User: The target is protein Atu4866 from Acidovorax: MFETGRWNVTDPTGKHVGVVEGDEYVRDGEHLLYRIDGNELYSAGPEGRLYGFIEGDLVIAPATSALLLRFVQE

The starting antibody Fv, numbered sequentially along each chain, is: VH: QVQLVQSGAEVKKPGASVKVSCKASGYTFTKNTLNWMRQAPGQGLEWMGWIYPKTGDTKYADKFQGRVTFTLDTSISTAYMELSRLRSDDTAVYYCARASRRAAGLDYWGQGTLVTVSS VL: DVVMTQSPLSLPVTLGQPASISCRSSQSVDPNDPNTYLHWYLQKPGQSPQLLIYKISNRFSGVPDRFSGSGSGTDFTLKISRVEAEDVGVYYCMQADILTFTFGQGTKLEIK

The two are predicted to dock like this:
């Protein structure tokens, strides 16, 4: 879904977090924040911990279902 | 209306396994994580872990890792919790509960399933 | 690991009087941080737990306004302005994060 175009990533209040463009990574500048893998979002880096589930353009917390992030296409 | 209906009470011997079911209705089963808790007689609530029906992903609390398994039958909107190598201190009421985005937590609970482990 | 500590563990109350239950978390809870939340549950005798207060201070549907929640950081309070007979049961605070839940030990509210 996010394989094409440029997608802004925001927190639940609409504050900018990062961008997805051209690959599976959410970035803030050169910093990798998260990795998209199908319907799942993982923290970037050597841990690779599950951060959230992707539901459409939303990222929700696995335990609580709380909204964590939103994808917004430019 | 959201409803979680659990299987009936079980009596088991030490060393056996138990499998508790949790049948969901009133919402789209694949959209909400299900959590499992237990409560020993006269004691508090203890979180055991969750399963996400859309993907089958699970997380188990450290205490139960290696003894508990969560599974699904999505064709009947049912989750299962299996606890193996039972001990007398596993005697408890076992609950399933649904996570809800609005509450950011557990909003609807099953009625509970008493599991008694006695020699 | 998160540790939740409730006080008192046993709370005998006279009908019509106020009650107050404290909860302390080993992890700070920021109400504007979507990663961590603090909730309260009531388990009436013989029943499943029911959500009472979510996100520190929000009453769940059907919860009377005599129940209120407050707090910040690591310290949280549930208050009942006038205890009624139907309020008997065990009250749990619960801290939730992205991956896990942790319950307090419970506070048993009884009528004197």
């Amino acid at each position: 879904m996010f394989e094409t175009g440029r997608w802004n990533v925001t927190d639940p209040t609409g504050k900018h977090v990062g961008v997805v463009e051209g690959d599976e990574y959410v970035r803030d500048g050169e910093h990798l924040l998260y990795r998209i893998d199908g319907n799942e979002l993982y923290s970037a880096g050597p841990e690779g911990r599950l951060y959230g589930f992707i539901e459409g353009d939303l990222v929700i917390a696995p335990a609580t279902s709380a909204l964590l992030l939103r994808f917004v296409q430019e | 209306q959201v409803q979680l209906v659990q299987s009936g009470a079980e009596v088991k011997k030490p060393g056996a396994s138990v499998k508790v079911s949790c049948k969901a209705s009133g919402y789209t089963f694949t959209k909400n994580t299900l959590n499992w808790m237990r409560q020993a007689p006269g004691q508090g609530l203890e979180w055991m872990g969750w399963i996400y029906p859309k993907t089958g992903d699970t997380k188990y609390a450290d205490k139960f890792q290696g003894r508990v398994t969560f599974t699904l039958d999505t064709s009947i909107s049912t989750a299962y919790m299996e606890l193996s190598r039972l001990r007398s201190d596993d005697t408890a009421v076992y609950y399933c509960a649904r996570a809800s985005r609005r509450a950011a937590g557990l909003d609807y609970w099953g009625q509970g399933t008493l599991v008694t482990v006695s020699s | 690991d998160v540790v939740m500590t409730q006080s008192p563990l046993s709370l005998p109350v006279t009908l019509g009087q106020p009650a107050s239950i404290s909860c302390r978390s080993s992890q700070s809870v920021d109400p504007n941080d979507p990663n961590t939340y603090l909730h309260w549950y009531l388990q009436k005798p013989g029943q499943s737990p029911q959500l009472l207060i979510y996100k520190i201070s929000n009453r769940f549907s059907g919860v009377p306004d005599r129940f209120s929640g407050s707090g910040s950081g690591t310290d949280f309070t549930l208050k009942i302005s006038r205890v009624e007979a139907e309020d008997v049961g065990v009250y749990y605070c619960m801290q939730a994060d992205i991956l896990t839940f942790t319950f307090g030990q419970g506070t048993k509210l009884e009528i004197k």

Reply: All structures and outcomes here are computed predictions, with no experimental confirmation.

User: Heavy Asp57 touches target Phe53 near Glu40, heavy Ser100 and Ala104 graze target Thr64, and light Ile98 contacts target Tyr51, Ala61, Ala63 and Leu68. After heavy p.Asp57Tyr/p.Ser100Tyr/p.Ala104Leu with light p.Ile98Trp, does binding go down?

Reply: Yes, predicted binding drops sharply, and the starting Fv remains the parent sequence. No reliable pose emerges. Four larger side chains may overcrowd the interface, but none can be blamed individually.

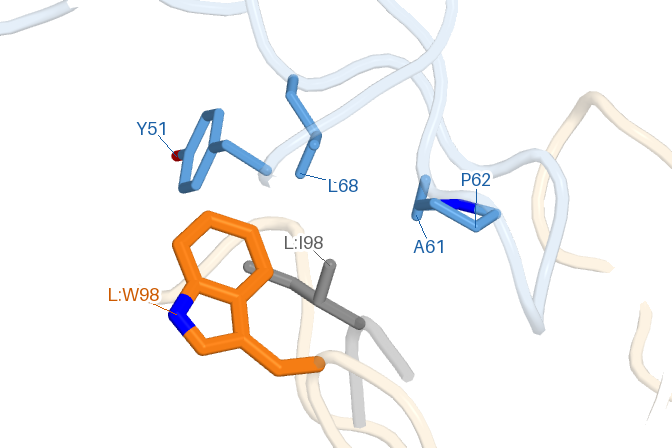
Light p.Ile98Trp is overlaid on the earlier pose, old side chain gray and new orange, with target Tyr51, Ala61, Pro62 and Leu68 blue. Here and below, any dashes link polar atoms that lie close in one sampled model; only those that persist from model to model count as bonds in the text.

User: Suppose the parent sequence acquires heavy p.Asp57Ala with light p.Asn32Asp. Heavy Asp57 lies near acidic target Glu40, while light Asn32 has no stable contact. Which way does binding move?

Reply: Upward, in the prediction, so this becomes the parent sequence. Heavy Ala57 still touches target Phe53, and light Asp32 has no stable contact either. Relief of repulsion between two acids is a plausible reason, though the mutations are not separated.

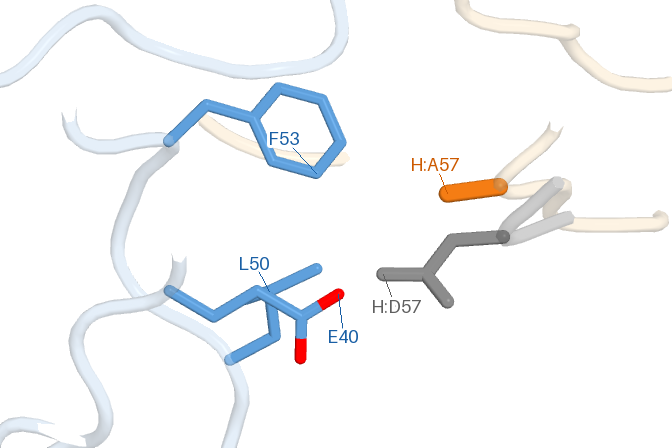
Heavy p.Asp57Ala is shown with target Glu40, Leu50 and Phe53.

User: Heavy Thr33 hydrogen-bonds to the backbone of target Pro62, and light Tyr37 rests on target Ala66. Does heavy p.Thr33Leu with light p.Tyr37Trp leave binding intact?

Reply: No, it impairs predicted binding. Heavy Leu33 reaches target Phe53, Pro62 and Ser65, and light Trp37 adds target Thr64 and Leu68. However, the threonine's hydrogen bond disappears and light Pro34 leaves target Pro12, losses that may outweigh the added contacts.

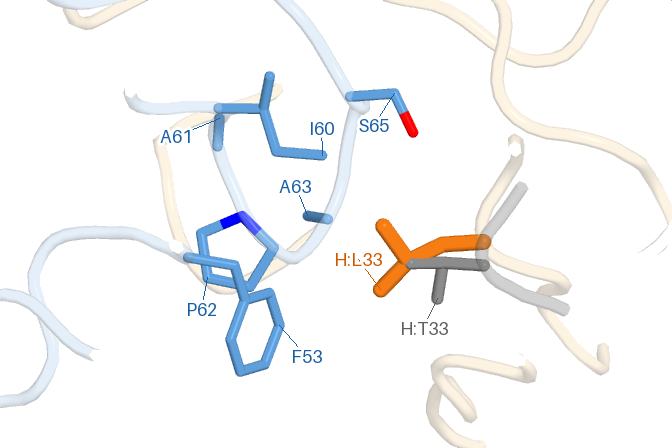
Heavy p.Thr33Leu is shown with target Phe53, Pro62 and Ser65.

User: Heavy Lys31 makes no lasting contact with the target. After heavy p.Lys31Ser, does binding fall?

Reply: No, it is predicted to rise instead, and the mutation is kept. Heavy Ser31 makes no lasting contact either, so the contacts do not explain the gain.

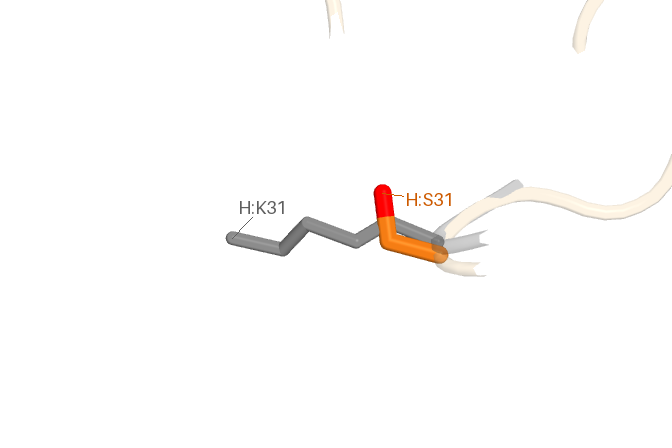
Heavy p.Lys31Ser is shown with no target residue close enough to draw.

User: Heavy Arg101 lies against target Ser65, and heavy Ala104 brushes target Thr64 and Ala66. If the parent sequence takes heavy p.Arg101His/p.Ala104Gln, where does binding go?

Reply: Most likely downward, by the prediction. Heavy His101 keeps target Ser65, and heavy Gln104 settles against target Ala66. Lost positive charge or extra bulk beside this target loop could be responsible.

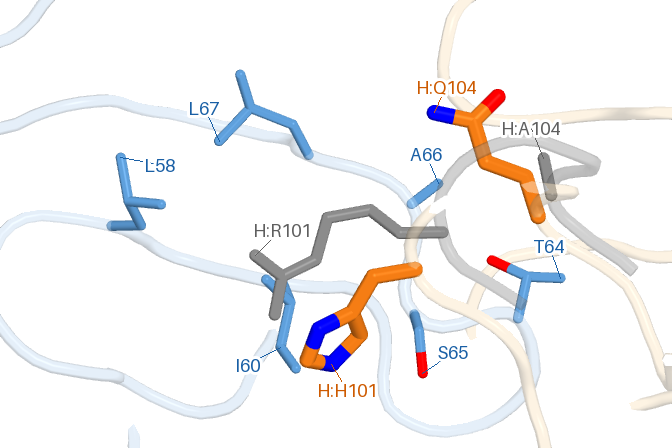
Heavy p.Arg101His/p.Ala104Gln appears with target Thr64, Ser65 and Ala66.

User: Heavy Tyr52 touches target Phe53 and hydrogen-bonds to target Glu55, while heavy Arg101 meets target Ser65. Does binding survive heavy p.Tyr52Ile/p.Arg101Val?

Reply: No, modelled binding suffers badly, and the variant cannot be placed with confidence. The shorter, branched side chains may fail to cover the surface that the ring and the arginine reach.

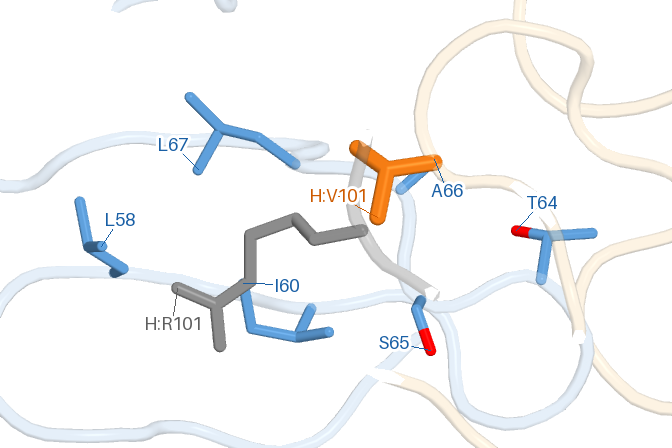
Heavy p.Arg101Val appears with target Ile60, Ser65 and Leu67.

User: Light Pro34 sits against target Pro12. Does binding decline after light p.Pro34Gly?

Reply: Yes, predicted binding declines. Light Gly34 loses target Pro12 and only grazes Leu68, although heavy Ala104 gains packing against target Thr64. Proline probably supplies both a nonpolar contact and loop rigidity that glycine lacks.

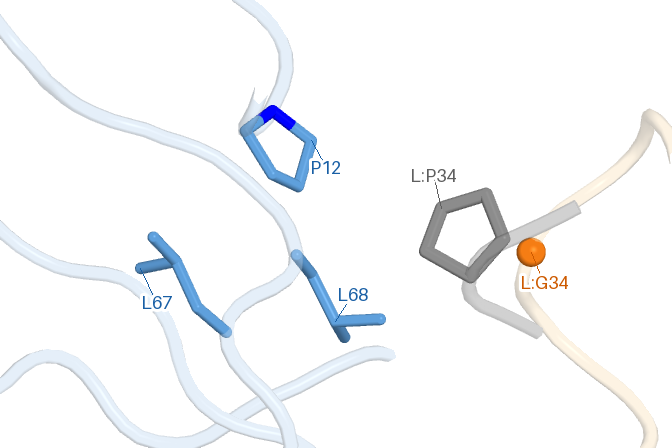
Light p.Pro34Gly is drawn with target Pro12, Leu67 and Leu68.

User: Heavy Lys54 contacts target Glu55, and heavy Ser100 skims target Thr64 and Ser65. Which direction would binding take with heavy p.Lys54Asp/p.Ser100Gln?

Reply: Steeply downward, as computed. Heavy Asp54 loses the target, and heavy Gln100 only skims target Thr64. Heavy Thr33 also loses its bond to target Pro62, and heavy Ala99 its contact with target Thr64. Placing an acid near target Glu55 plausibly contributes, though the longer glutamine may also disturb the fit.

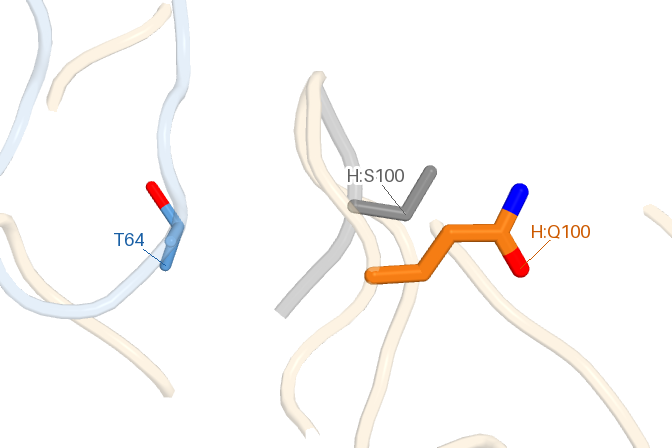
Heavy p.Ser100Gln is drawn with target Thr64.

User: Heavy Ser100 and Ala104 both lightly touch the target loop around Thr64. Does heavy p.Ser100Ala/p.Ala104Phe preserve binding?

Reply: No, predicted binding is much weaker, with no dependable pose. A phenyl ring may not fit where the alanine sits, but removal of the serine hydroxyl could matter too.

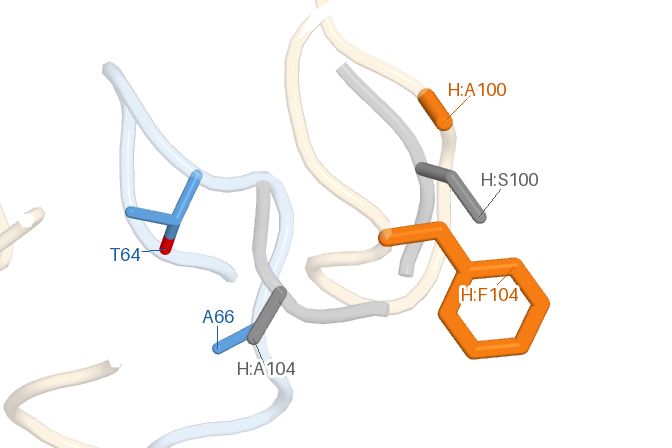
Heavy p.Ser100Ala/p.Ala104Phe is shown with target Thr64 and Ala66.

User: Heavy Arg101 touches target Ser65, and light Leu99 spans target Leu50 and Pro62. After heavy p.Arg101Glu with light p.Leu99Val, does binding go down?

Reply: Yes, far down in the prediction. Heavy Glu101 retains target Ser65, while light Val99 keeps target Pro62 but loses Leu50. Both the shorter hydrophobic reach and a charge reversal at a site containing target Glu55 are possible causes.

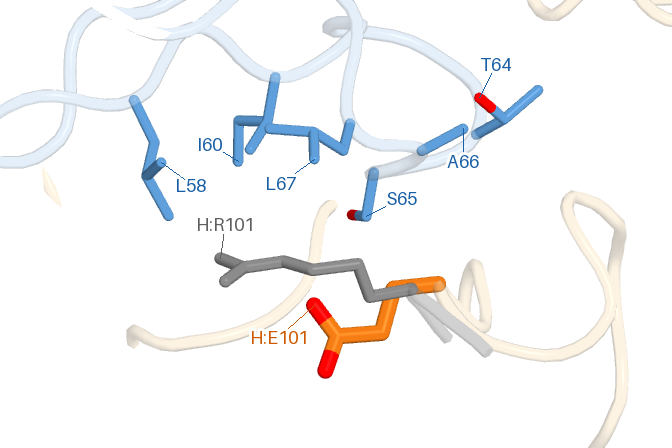
Heavy p.Arg101Glu is shown with target Ile60, Ser65 and Leu67.

User: Heavy Ser100 grazes target Thr64 and Ser65, and light Phe101 presses on target Ala63 and Thr64. If the parent sequence acquires heavy p.Ser100Asn with light p.Phe101Leu, how does binding move?

Reply: Upward, the model predicts, and both mutations carry forward. The new side chains make only slight contact, and light Tyr37 loses target Ala66. Yet heavy Thr33 gains packing against target Ala63 and hydrogen bonds to target Ser65. The pair may let the target loop settle closer to the heavy chain.

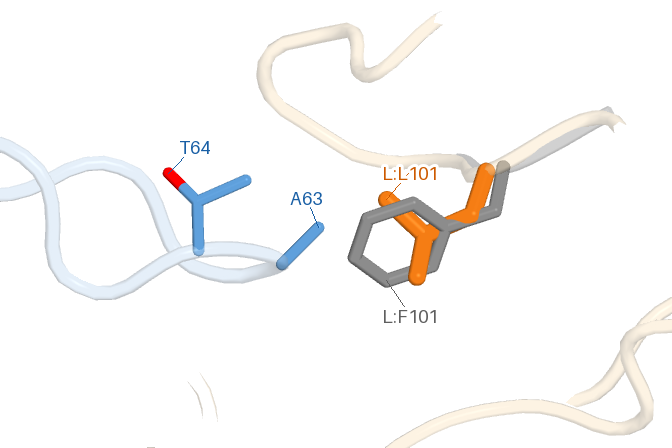
Light p.Phe101Leu appears with target Ala63 and Thr64.

User: Heavy Tyr52 now lies on target Phe53 and Ile60, and light Thr100 brushes target Ala63. Does heavy p.Tyr52Val with light p.Thr100Lys leave binding intact?

Reply: No, computed binding weakens. Heavy Val52 touches target Phe53 and Pro62 but misses Ile60, and heavy Thr33 loses its packing against target Ala63. Light Lys100 remains marginal. Losing the broad aromatic ring is a likely cost, although the added charge is not tested separately.

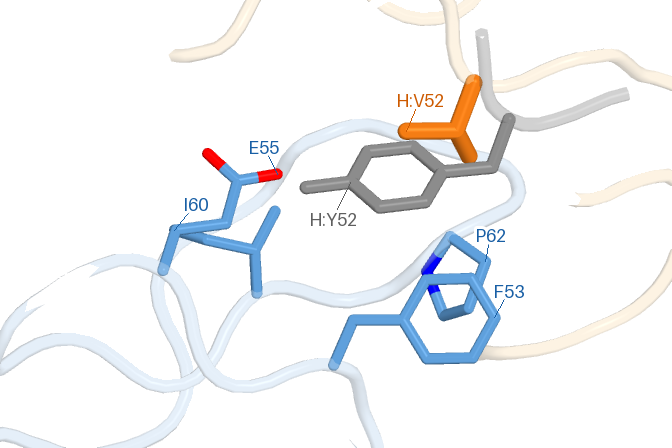
Heavy p.Tyr52Val appears with target Phe53, Ile60 and Pro62.

User: Heavy Thr33 hydrogen-bonds to target Pro62 and Ser65, and heavy Ala104 now rests on target Thr64. Does binding drop after heavy p.Thr33Tyr/p.Ala104Met?

Reply: Yes, the predicted drop is large, and no trustworthy pose remains. Both original residues are small and close to the target loop, so crowding is a reasonable inference.

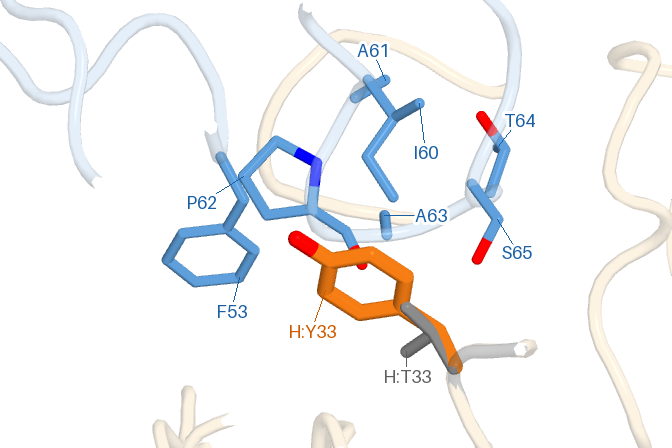
Heavy p.Thr33Tyr is overlaid on the earlier pose with target Pro62, Ala63 and Ser65.

User: Heavy Arg102 has no persistent target contact. Where would heavy p.Arg102Ser send binding?

Reply: Probably nowhere: predicted binding stays about level, and the parent sequence is unchanged. Heavy Ser102 also lacks a persistent contact, suggesting that this side chain contributes little.

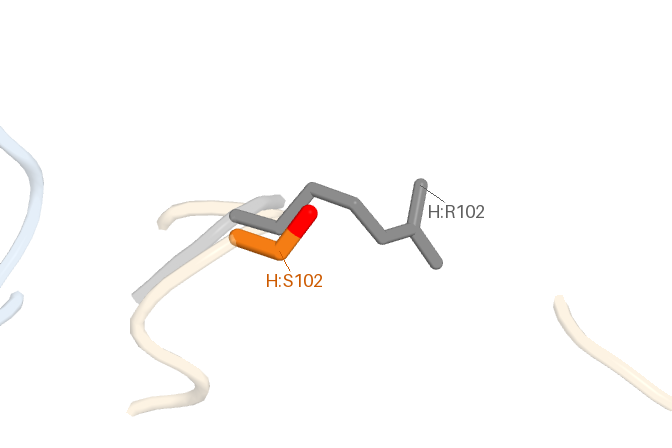
Heavy p.Arg102Ser is shown with no target residue near enough to draw.

User: Heavy Thr33 bonds to target Pro62 and Ser65, and heavy Asn35 to the backbone of target Ala63. Does binding hold with heavy p.Thr33Leu/p.Asn35Asp?

Reply: No, it is predicted to be severely impaired, and the pose is uncertain. Neither leucine nor charged aspartate can donate a side-chain hydrogen bond, which may leave the target backbone without its partners.

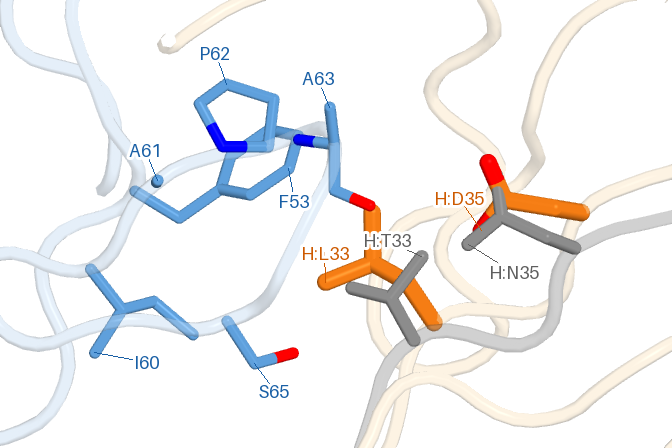
Heavy p.Thr33Leu/p.Asn35Asp is drawn with target Pro62, Ala63 and Ser65.

User: Heavy p.Thr33Ile alone replaces that same partner of target Pro62, Ala63 and Ser65. Does binding go down?

Reply: Yes, modelled binding falls sharply, with no reliable pose. Isoleucine keeps threonine's branching but replaces its hydroxyl with an ethyl group. This single mutation suggests that the position needs the hydroxyl, the small size, or both.

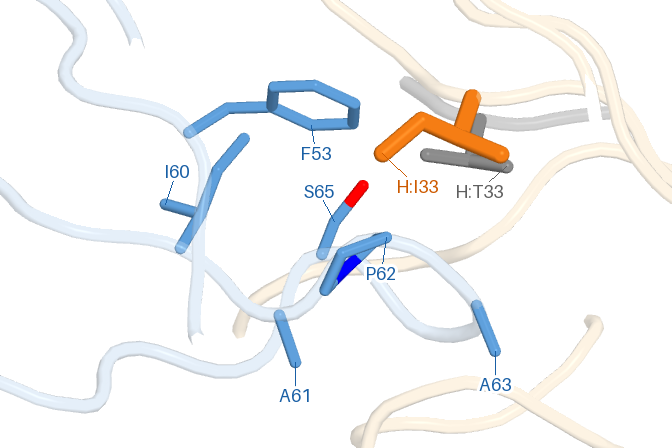
Heavy p.Thr33Ile is drawn with target Pro62, Ala63 and Ser65.

User: Heavy Asn35 bonds to target Ala63, and light Pro34 touches target Pro12. Light Asp97 grazes target Ala63 and Thr64, and light Leu99 covers target Leu50 and Pro62. With heavy p.Asn35Asp and light p.Pro34Ser/p.Asp97Glu/p.Leu99Val, which way would binding move?

Reply: Far downward, by the prediction. Light Ser34 and Glu97 keep similar contacts, but heavy Asp35 loses the hydrogen bond, light Val99 loses target Leu50, and heavy Ala104 loses its packing against target Thor64. These losses may add up, though their shares are unknown.

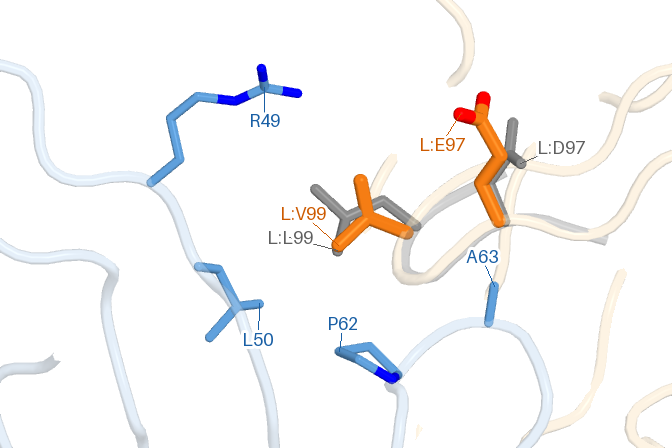
Light p.Asp97Glu/p.Leu99Val appears with target Arg49, Leu50, Pro62 and Ala63.

User: Heavy Asn32 skims target Ser65, heavy Tyr52 lies on target Phe53 and Ile60, and heavy Thr58 and Arg102 lack stable contacts. Does heavy p.Asn32His/p.Tyr52Phe/p.Thr58Ala/p.Arg102Ser leave binding intact?

Reply: Yes, and predicted binding improves, making this the parent sequence. Heavy Phe52 keeps target Phe53 and Ile60, so the tyrosine hydroxyl appears dispensable. Contacts at the other three positions are also unchanged, leaving the gain unexplained.

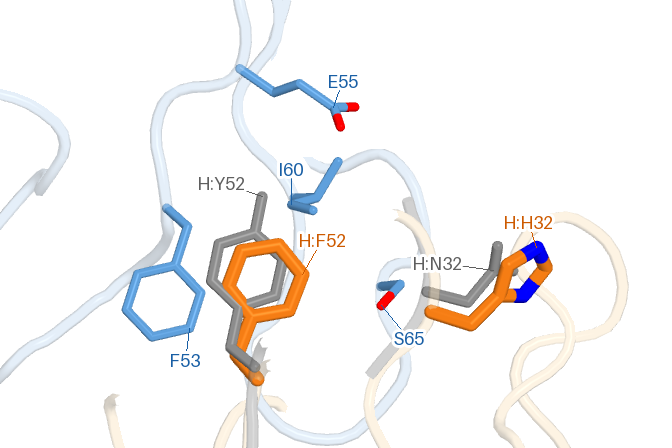
Heavy p.Asn32His/p.Tyr52Phe appears with target Phe53, Glu55, Ile60 and Ser65.

User: Which variant is best overall?

Reply: That last one, with a confidently modelled interface and far better predicted binding than the start. It carries heavy p.Lys31Ser/p.Asn32His/p.Tyr52Phe/p.Asp57Ala/p.Thr58Ala/p.Ser100Asn/p.Arg102Ser and light p.Asn32Asp/p.Phe101Leu.

Its sequence is: VH: QVQLVQSGAEVKKPGASVKVSCKASGYTFTSHTLNWMRQAPGQGLEWMGWIFPKTGAAKYADKFQGRVTFTLDTSISTAYMELSRLRSDDTAVYYCARANRSAAGLDYWGQGTLVTVSS VL: DVVMTQSPLSLPVTLGQPASISCRSSQSVDPDDPNTYLHWYLQKPGQSPQLLIYKISNRFSGVPDRFSGSGSGTDFTLKISRVEAEDVGVYYCMQADILTLTFGQGTKLEIK

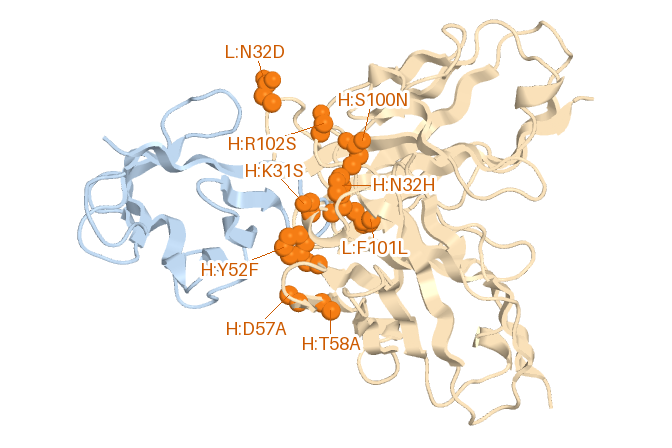
The final complex shows the target in pale blue, the binder in pale orange, and side chains that differ from the start as orange spheres.

User: What does this target want from a binder?

Reply: The predictions favor compact residues around the target loop from Pro62 to Ser65. Heavy Thr33 and Asn35 supply hydrogen bonds, as does the backbone of light Ile98, while heavy Ala99 and Ala104 fit against target Thr64.

Around that center, they favor nonpolar packing: aromatic heavy Trp50 and Phe52 on target Phe53, light Ile98 on target Tyr51, Ala61 and Leu68, light Leu99 on target Leu50 and Pro62, and light Pro34 on target Pro12. Light Asn35 adds a hydrogen bond to target Tyr51. The target's acids appear to suit basic or neutral neighbors, with heavy Lys54 and Arg101 forming salt bridges to target Glu55 and heavy Ala57 replacing an acid near target Glu40.

The clearest things to avoid are isoleucine at heavy 33 and glycine at light 34, each predicted to weaken binding alone. With less certainty, combined variants argue against other bulky residues at heavy 33 or 104, acids at heavy 35, 54 or 101, losing the ring at heavy 52, and shortening light Leu99.